Variants of a minibinder against an Arthrobacter HPt domain-containing protein

The target is an HPt domain-containing protein from Arthrobacter.

Target sequence: MSLLAACPDEGNAGPVSATVSPAGAGAPAAAETAPLVDPAALQELGEQVNSAALAKGFARDFSQMWEQRYGSLADALDRREQGAALDAVLSLKTSSSMVGGLRLAGLAGELEEAIRRGDLEHAASRLPELAARGGETVAELEFSYILWDG

Starting minibinder sequence: SSEEVAMIRAMARRYDAHRRRGEDDSARSVAKDALRFMRKNGVDPEALLRSPRADEIVRALARHVRSLQ

Modelled complex:
């Protein structure tokens, strides 16, 4: 009688609309959120300053500072220095937002909230995820700006 | 230069938006980035405060940058 296993989840389009066709072994993270770098932000920056070269240099400076900013955060969390960790994570959040790194900025905001409440261990547990997202963001900025003919 | 002033104004718009939202810690972080940019490019925040060309959001950013020094 109930051998039917009529739970039809497989027949359903189950796929949440925001994500992958099942082609992906890939995590749906890329499809779930905005692109790693918002191209409108980078293009707008170049137009506002009337200098593609200066905008490219600004994004390059972000990429060069990424390791130092990440290291400052990791060091502060390792030493349990809440104020220094807050300064470091805010630097990551605002600078990534400036260059359109919205996913990185959002993740930095989550660490910021943990740091503000004093949960430095939780923030430190998120560092590998932050590092991966930051590396991906830097790579996309470098790829986009290598291709940008300015 | 005019390009450097345009970049500072772009940062000032971000700073102002954070201040309007009551996000003072984020605004301070923008000001620290602006200080770094000004140092790299030889821009003196006091000169911006004296300049009749600076609009109010640029002046607000420059005042905050000055306080960080």
């Amino acid at each position: 009688m109930s051998l039917l296993a009529a739970c039809p989840d497989e027949g359903n389009a189950g796929p949440v609309s925001a994500t992958v066709s099942p082609a992906g072994a890939g995590a749906p993270a890329a499809a779930e959120t905005a692109p790693l770098v918002d191209p409108a932000a980078l293009q707008e920056l170049g137009e506002q300053v009337n200098s593609a070269a200066l905008a490219k240099g600004f994004a390059r400076d972000f990429s060069q500072m990424w390791e130092q900013r990440y290291g400052s955060l990791a060091d502060a969390l390792d030493r349990r220095e809440q104020g220094a960790a807050l300064d470091a994570v805010l630097s990551l959040k605002t600078s990534s937002s400036m260059v359109g790194g919205l996913r990185l900025a959002g993740l930095a905001g989550e660490l910021e909230e943990a740091i503000r409440r004093g949960d430095l261990e939780h923030a430190a547990s998120r560092l590998p995820e932050l590092a991966a997202r930051g590396g991906e963001t830097v790579a996309e900025l470098e790829f986009s700006y290598i291709l940008w003919d300015g | 230069s005019s390009e450097e002033v345009a970049m500072i104004r772009a940062m000032a718009r971000r700073y102002d938006a954070h201040r309007r939202r009551g996000e003072d810690d984020s605004a301070r972080s923008v000001a620290k980035d602006a200080l770094r940019f000004m140092r790299k490019n030889g821009v003196d925040p006091e000169a911006l405060l004296r300049s009749p060309r600076a609009d109010e959001i640029v002046r607000a950013l420059a005042r905050h940058v000055r306080s960080l020094q």

All structures and binding effects described here are computed predictions, not measurements.

What does Glu3→Met, in the binder's first helix, do to the starting design?

Result: The mutation is predicted to be deleterious. Glu3 rests against Ser51 in a target loop, but the methionine variant cannot be placed reliably on the target, so there are no new contacts to explain the decline. The starting design remains the current lead.

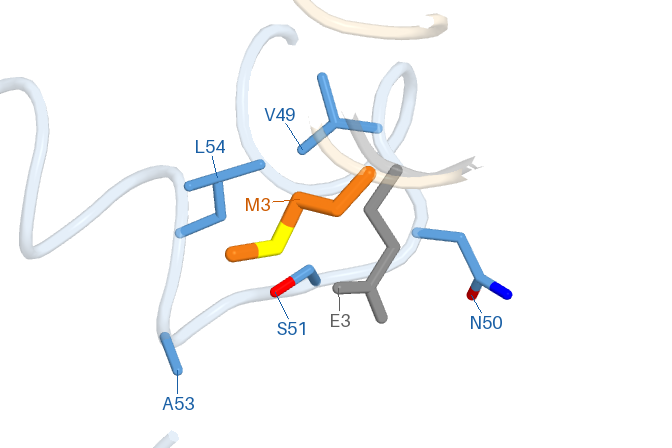
Glu3→Met is laid onto the earlier design's pose near target Val49, Ser51 and Leu54, with the old side chain gray, the new one orange and target residues blue. Only one of the repeated predictions is pictured each time, with dashes for its possible hydrogen bonds; only those that persist from model to model count as bonds in the text.

How does Val30→Asp, in the binder's second helix, compare with the current lead?

Result: Predicted affinity is far lower, and valine stays. Val30 lies against target Thr94, while the variant has no dependable modelled pose. A plausible reason is that a carboxylate is costly to strip of water at a spot that accommodates a small hydrophobic group.

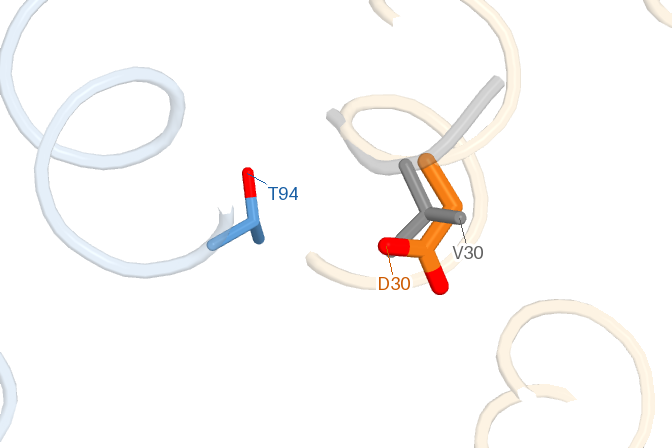
Val30→Asp is shown beside target Thr94.

What follows from Asp25→Thr, earlier in the same binder helix?

Result: The predicted effect is strongly negative, so the mutation is dropped. Asp25 touches target Leu90 and forms a salt bridge with target Arg116. Neutral threonine cannot supply that charge pairing, which may explain the loss, although the variant's placement is too uncertain to confirm it.

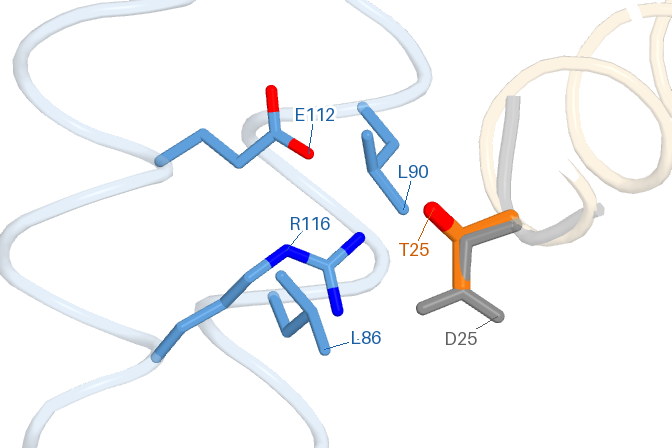
Asp25→Thr is overlaid on the earlier design's pose with target Leu86, Leu90, Glu112 and Arg116.

How does the binder fare with Ala10→Phe in its first helix?

Result: Predicted affinity is far higher, and this variant becomes the current lead. Alanine only grazes target Leu45, Gln48 and Met98, whereas phenylalanine settles against Leu45 and Met98. Binder Asp33 also gains contact with target Met98. The ring probably fills a hydrophobic space that a methyl group leaves mostly empty.

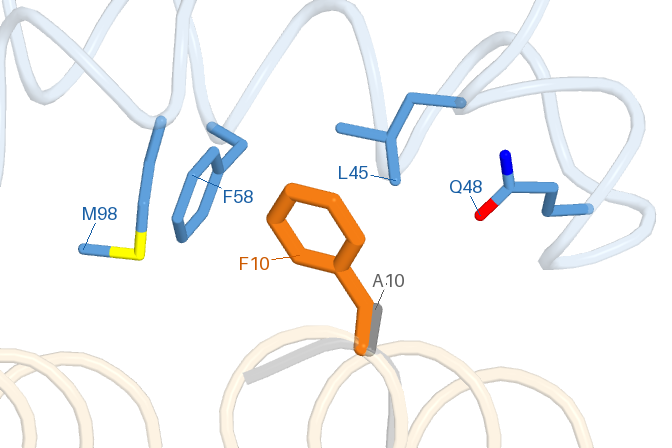
Ala10→Phe is shown among target Leu45, Gln48, Phe58 and Met98.

What is the effect of Lys32→Thr in the binder's second helix?

Result: The variant is inferior by the score, and lysine is kept. Neither residue makes a lasting contact with the target, so the interface offers no direct explanation. Threonine branches at its beta carbon and generally suits helices less well than lysine, which could matter here.

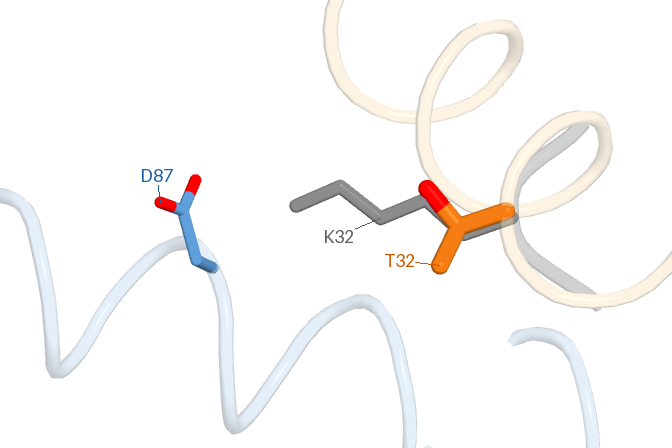
Lys32→Thr is shown with target Asp87.

What happens with Phe10→Tyr, which adds a hydroxyl to the binder's ring?

Result: This is predicted to be strongly deleterious, and Phe10 stays. Tyrosine keeps the contacts with target Leu45 and Met98, adds Gln48, and hydrogen-bonds to the Met98 backbone. Meanwhile, binder Ser29 loses its hydrogen bonds to target Thr94 and the Leu90 backbone. Accommodating a polar tip in a hydrophobic site may disturb the wider fit, so a new hydrogen bond need not be a net gain.

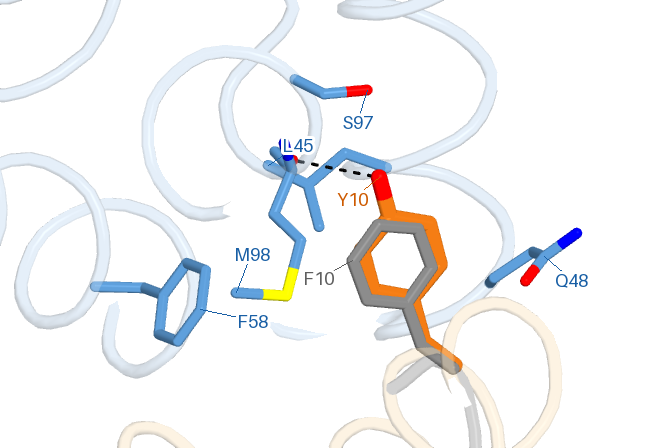
Phe10→Tyr appears with target Leu45, Gln48, Phe58, Ser97 and Met98.

Where does Asn41→His, in the binder's second helix, rank?

Result: It is superior by the score, and His41 joins Phe10 in the current lead. Both asparagine and histidine merely brush target Leu54, so the contacts do not account for the improvement.

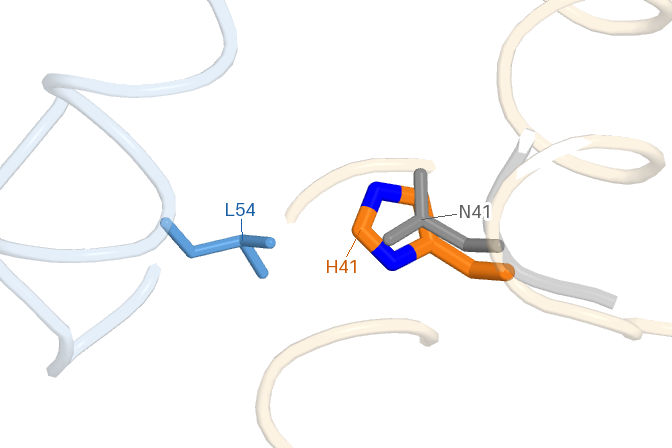
Asn41→His is shown near target Leu54.

How does Arg14→Leu, in the binder's first helix, affect the prediction?

Result: Predicted affinity is lower, and the current lead is unchanged. Arg14 hydrogen-bonds to target Ser97 and lies against Met98, while leucine keeps only the Met98 contact. Binder Arg13 also loses its hydrogen bond to target Gln48, and binder Lys40 its packing against target Asp61. Losing touch with Ser97 may be part of the cost.

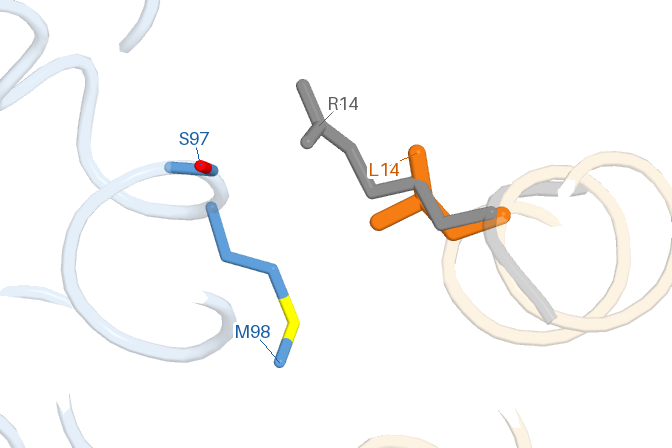
Arg14→Leu is shown with target Ser97 and Met98.

What comes of the charge reversal Arg36→Asp in the binder's second helix?

Result: The predicted effect is large and negative, so arginine is retained. Arg36 leans on target Met65 despite sitting near the like charge of target Arg69. Aspartate removes that repulsion but finds no stable partner. The packing supplied by the long arginine side chain seems to matter more than the unfavorable charge nearby.

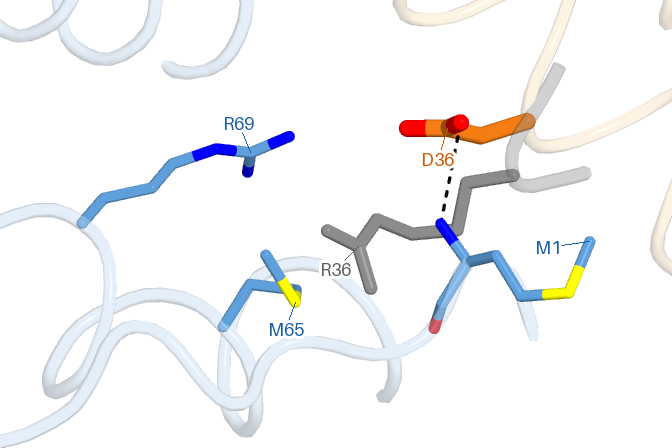
Arg36→Asp is shown with target Met1, Met65 and Arg69.

How does the design respond to Ala6→Ile in the binder's first helix?

Result: The variant is far inferior by the score and is set aside. Isoleucine touches target Val49 just as alanine does, but packing is lost between binder Phe37 and target Leu54, and between binder Lys40 and target Asp61. The extra bulk may wedge the binder away from those residues.

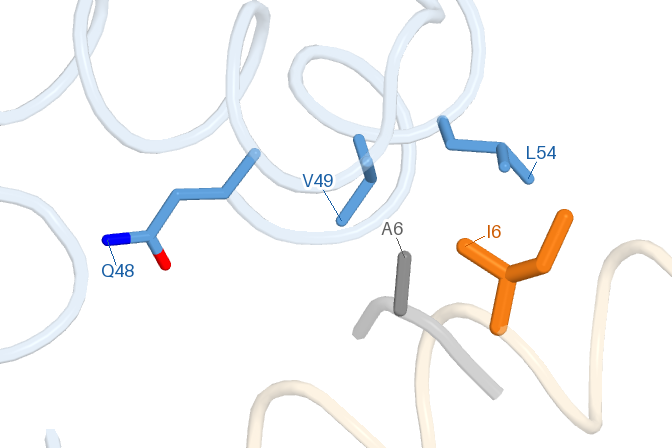
Ala6→Ile appears beside target Gln48, Val49 and Leu54.

And what of Ala6→Gly at the same binder position?

Result: The mutation is predicted to be neutral, and the current lead keeps alanine. Glycine only skims target Gln48 and Val49, while binder Phe10 gains contact with Gln48. Together with the isoleucine variant, this suggests that staying small matters more here than firm contact with Val49.

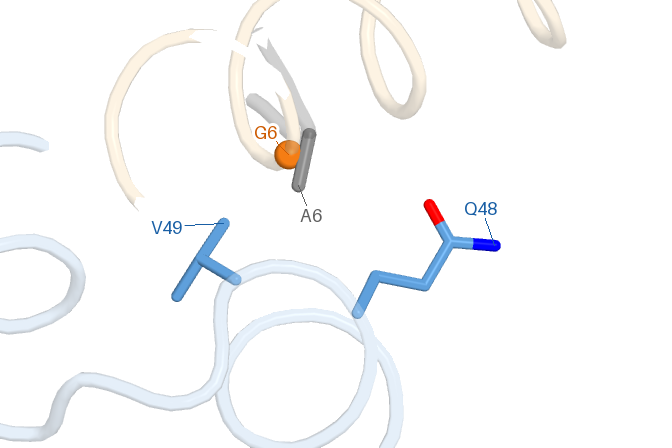
Ala6→Gly appears beside target Gln48 and Val49.

What does the pair Glu3→Pro + Arg14→Phe do in the binder's first helix?

Result: The pair is predicted to be beneficial, and both mutations enter the current lead. Pro3 keeps the contact with target Ser51. Phe14 replaces the hydrogen bond to target Ser97 with packing and still meets Met98. Binder Phe10 now reaches target Phe58, and binder Met11 reaches target Met98. The hydrophobic cluster appears more complete, and proline is often tolerated in a helix's first turn, but neither mutation can be credited alone.

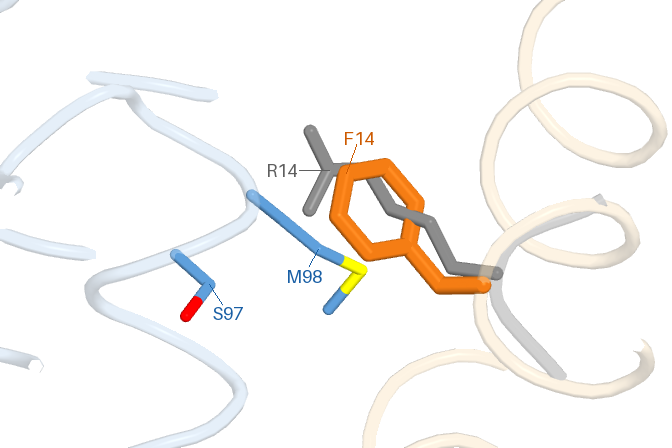
Arg14→Phe is shown with target Ser97 and Met98.

How does Pro3→Leu in the binder compare with this current lead?

Result: Its predicted affinity is lower, so proline stays. Leucine still touches target Ser51, but binder Phe10 loses target Phe58. Since methionine also fares poorly at position 3, a larger hydrophobic side chain seems ill suited to this spot beside a polar loop.

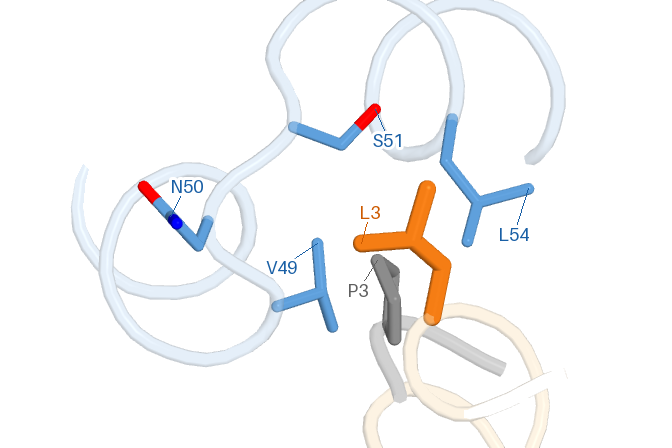
Pro3→Leu is shown near target Val49, Asn50, Ser51 and Leu54.

What is the consequence of Ser29→Ala in the binder's second helix?

Result: Predicted affinity is about the same, and Ser29 is kept. Serine hydrogen-bonds to target Thr94 and to the backbone of Leu90 and Ser91. Alanine gives up these bonds but still nestles against Leu90 and Thr94. The bonds may do little more than repay the cost of taking the hydroxyl out of water.

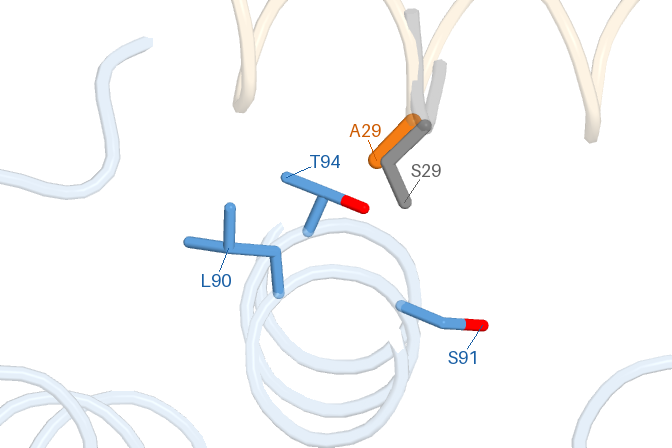
Ser29→Ala is shown with target Leu90, Ser91 and Thr94.

Where does Phe14→Met, in the binder's first helix, leave the design?

Result: The predicted effect is negative, and phenylalanine remains. Methionine holds on to target Met98 but not Ser97. Binder Phe10 loses target Phe58, although binder Val30 and Phe37 gain contacts with target Met98 and Phe58, respectively. As with leucine here, the decline suggests that position 14 is best filled by a residue that reaches both Ser97 and Met98.

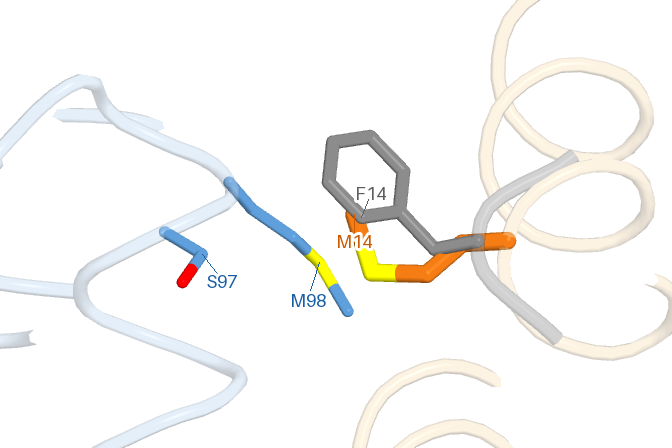
Phe14→Met is shown with target Ser97 and Met98.

What happens with Pro3→Thr + Asp33→Asn, in the binder's first and second helices?

Result: The combination is predicted to be strongly deleterious, and neither mutation is kept. In the current lead, Pro3 meets target Ser51, while Asp33 forms a salt bridge with target Arg69 and touches Met98. The variant yields no trustworthy pose. Removing the charge that pairs with Arg69 is a plausible cause, but the two mutations' effects cannot be separated.

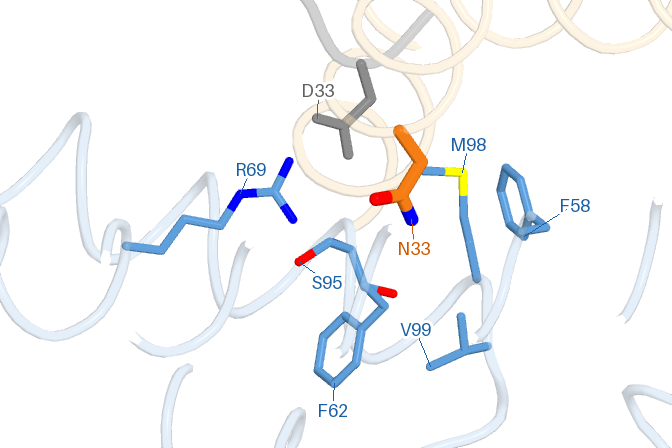
Asp33→Asn is laid onto the earlier design's pose near target Phe58, Arg69, Ser95 and Met98.

How does Ser26→Asp, in the binder's second helix, fare?

Result: The predicted effect is neutral, and the mutation is not carried forward. Serine makes only glancing contact with target Leu90, Lys93 and Thr94. Aspartate forms a salt bridge with Lys93 but also approaches the negative charge of target Glu112, and the binder shifts on the target. The attraction and repulsion may roughly cancel.

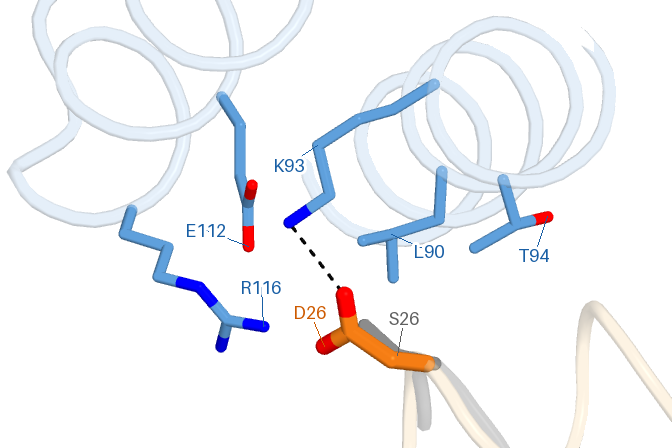
Ser26→Asp is shown among target Leu90, Lys93, Thr94, Glu112 and Arg116.

The best design overall carries Glu3→Pro + Ala10→Phe + Arg14→Phe + Asn41→His. Its predicted affinity is far higher than that of the starting design, and its interface is modelled with confidence.

Final minibinder sequence: SSPEVAMIRFMARFYDAHRRRGEDDSARSVAKDALRFMRKHGVDPEALLRSPRADEIVRALARHVRSLQ

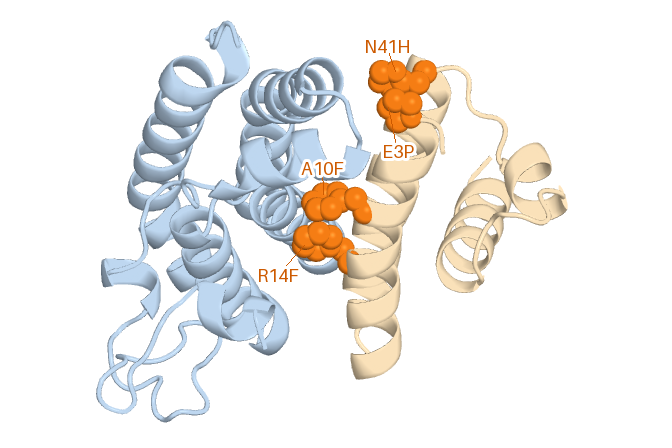
The whole final complex is shown with the target pale blue, the binder pale orange and the side chains that differ from the start as orange spheres.

The predictions favor a binder whose first helix presents a hydrophobic face to target Leu45, Val49, Leu54, Phe58 and Met98. Binder Phe10 gives the clearest gain, flanked by Met7 and Met11, while Phe14 spans target Ser97 and Met98. Binder position 6 is best kept small, and proline is preferred to leucine at position 3.

On the binder's second helix, the predictions favor keeping Asp25 opposite target Arg116, Val30 against target Thr94 and the long Arg36 against target Met65. Binder Asp33 probably helps by pairing with target Arg69, though it is never changed alone. Binder Phe37 and Lys40 meet target Leu54 and Asp61 but are not varied. Position 29 accepts serine or alanine, and Lys32 and His41 are preferred for reasons the contacts leave open.

The predictions disfavor a hydroxyl on the ring at binder position 10, bulk at 6, leucine or methionine at 3 or 14, aspartate at 30 or 36, and threonine at 25 or 32. Overall, they reward well-fitted hydrophobic packing and the existing salt bridges more consistently than additional polar contacts.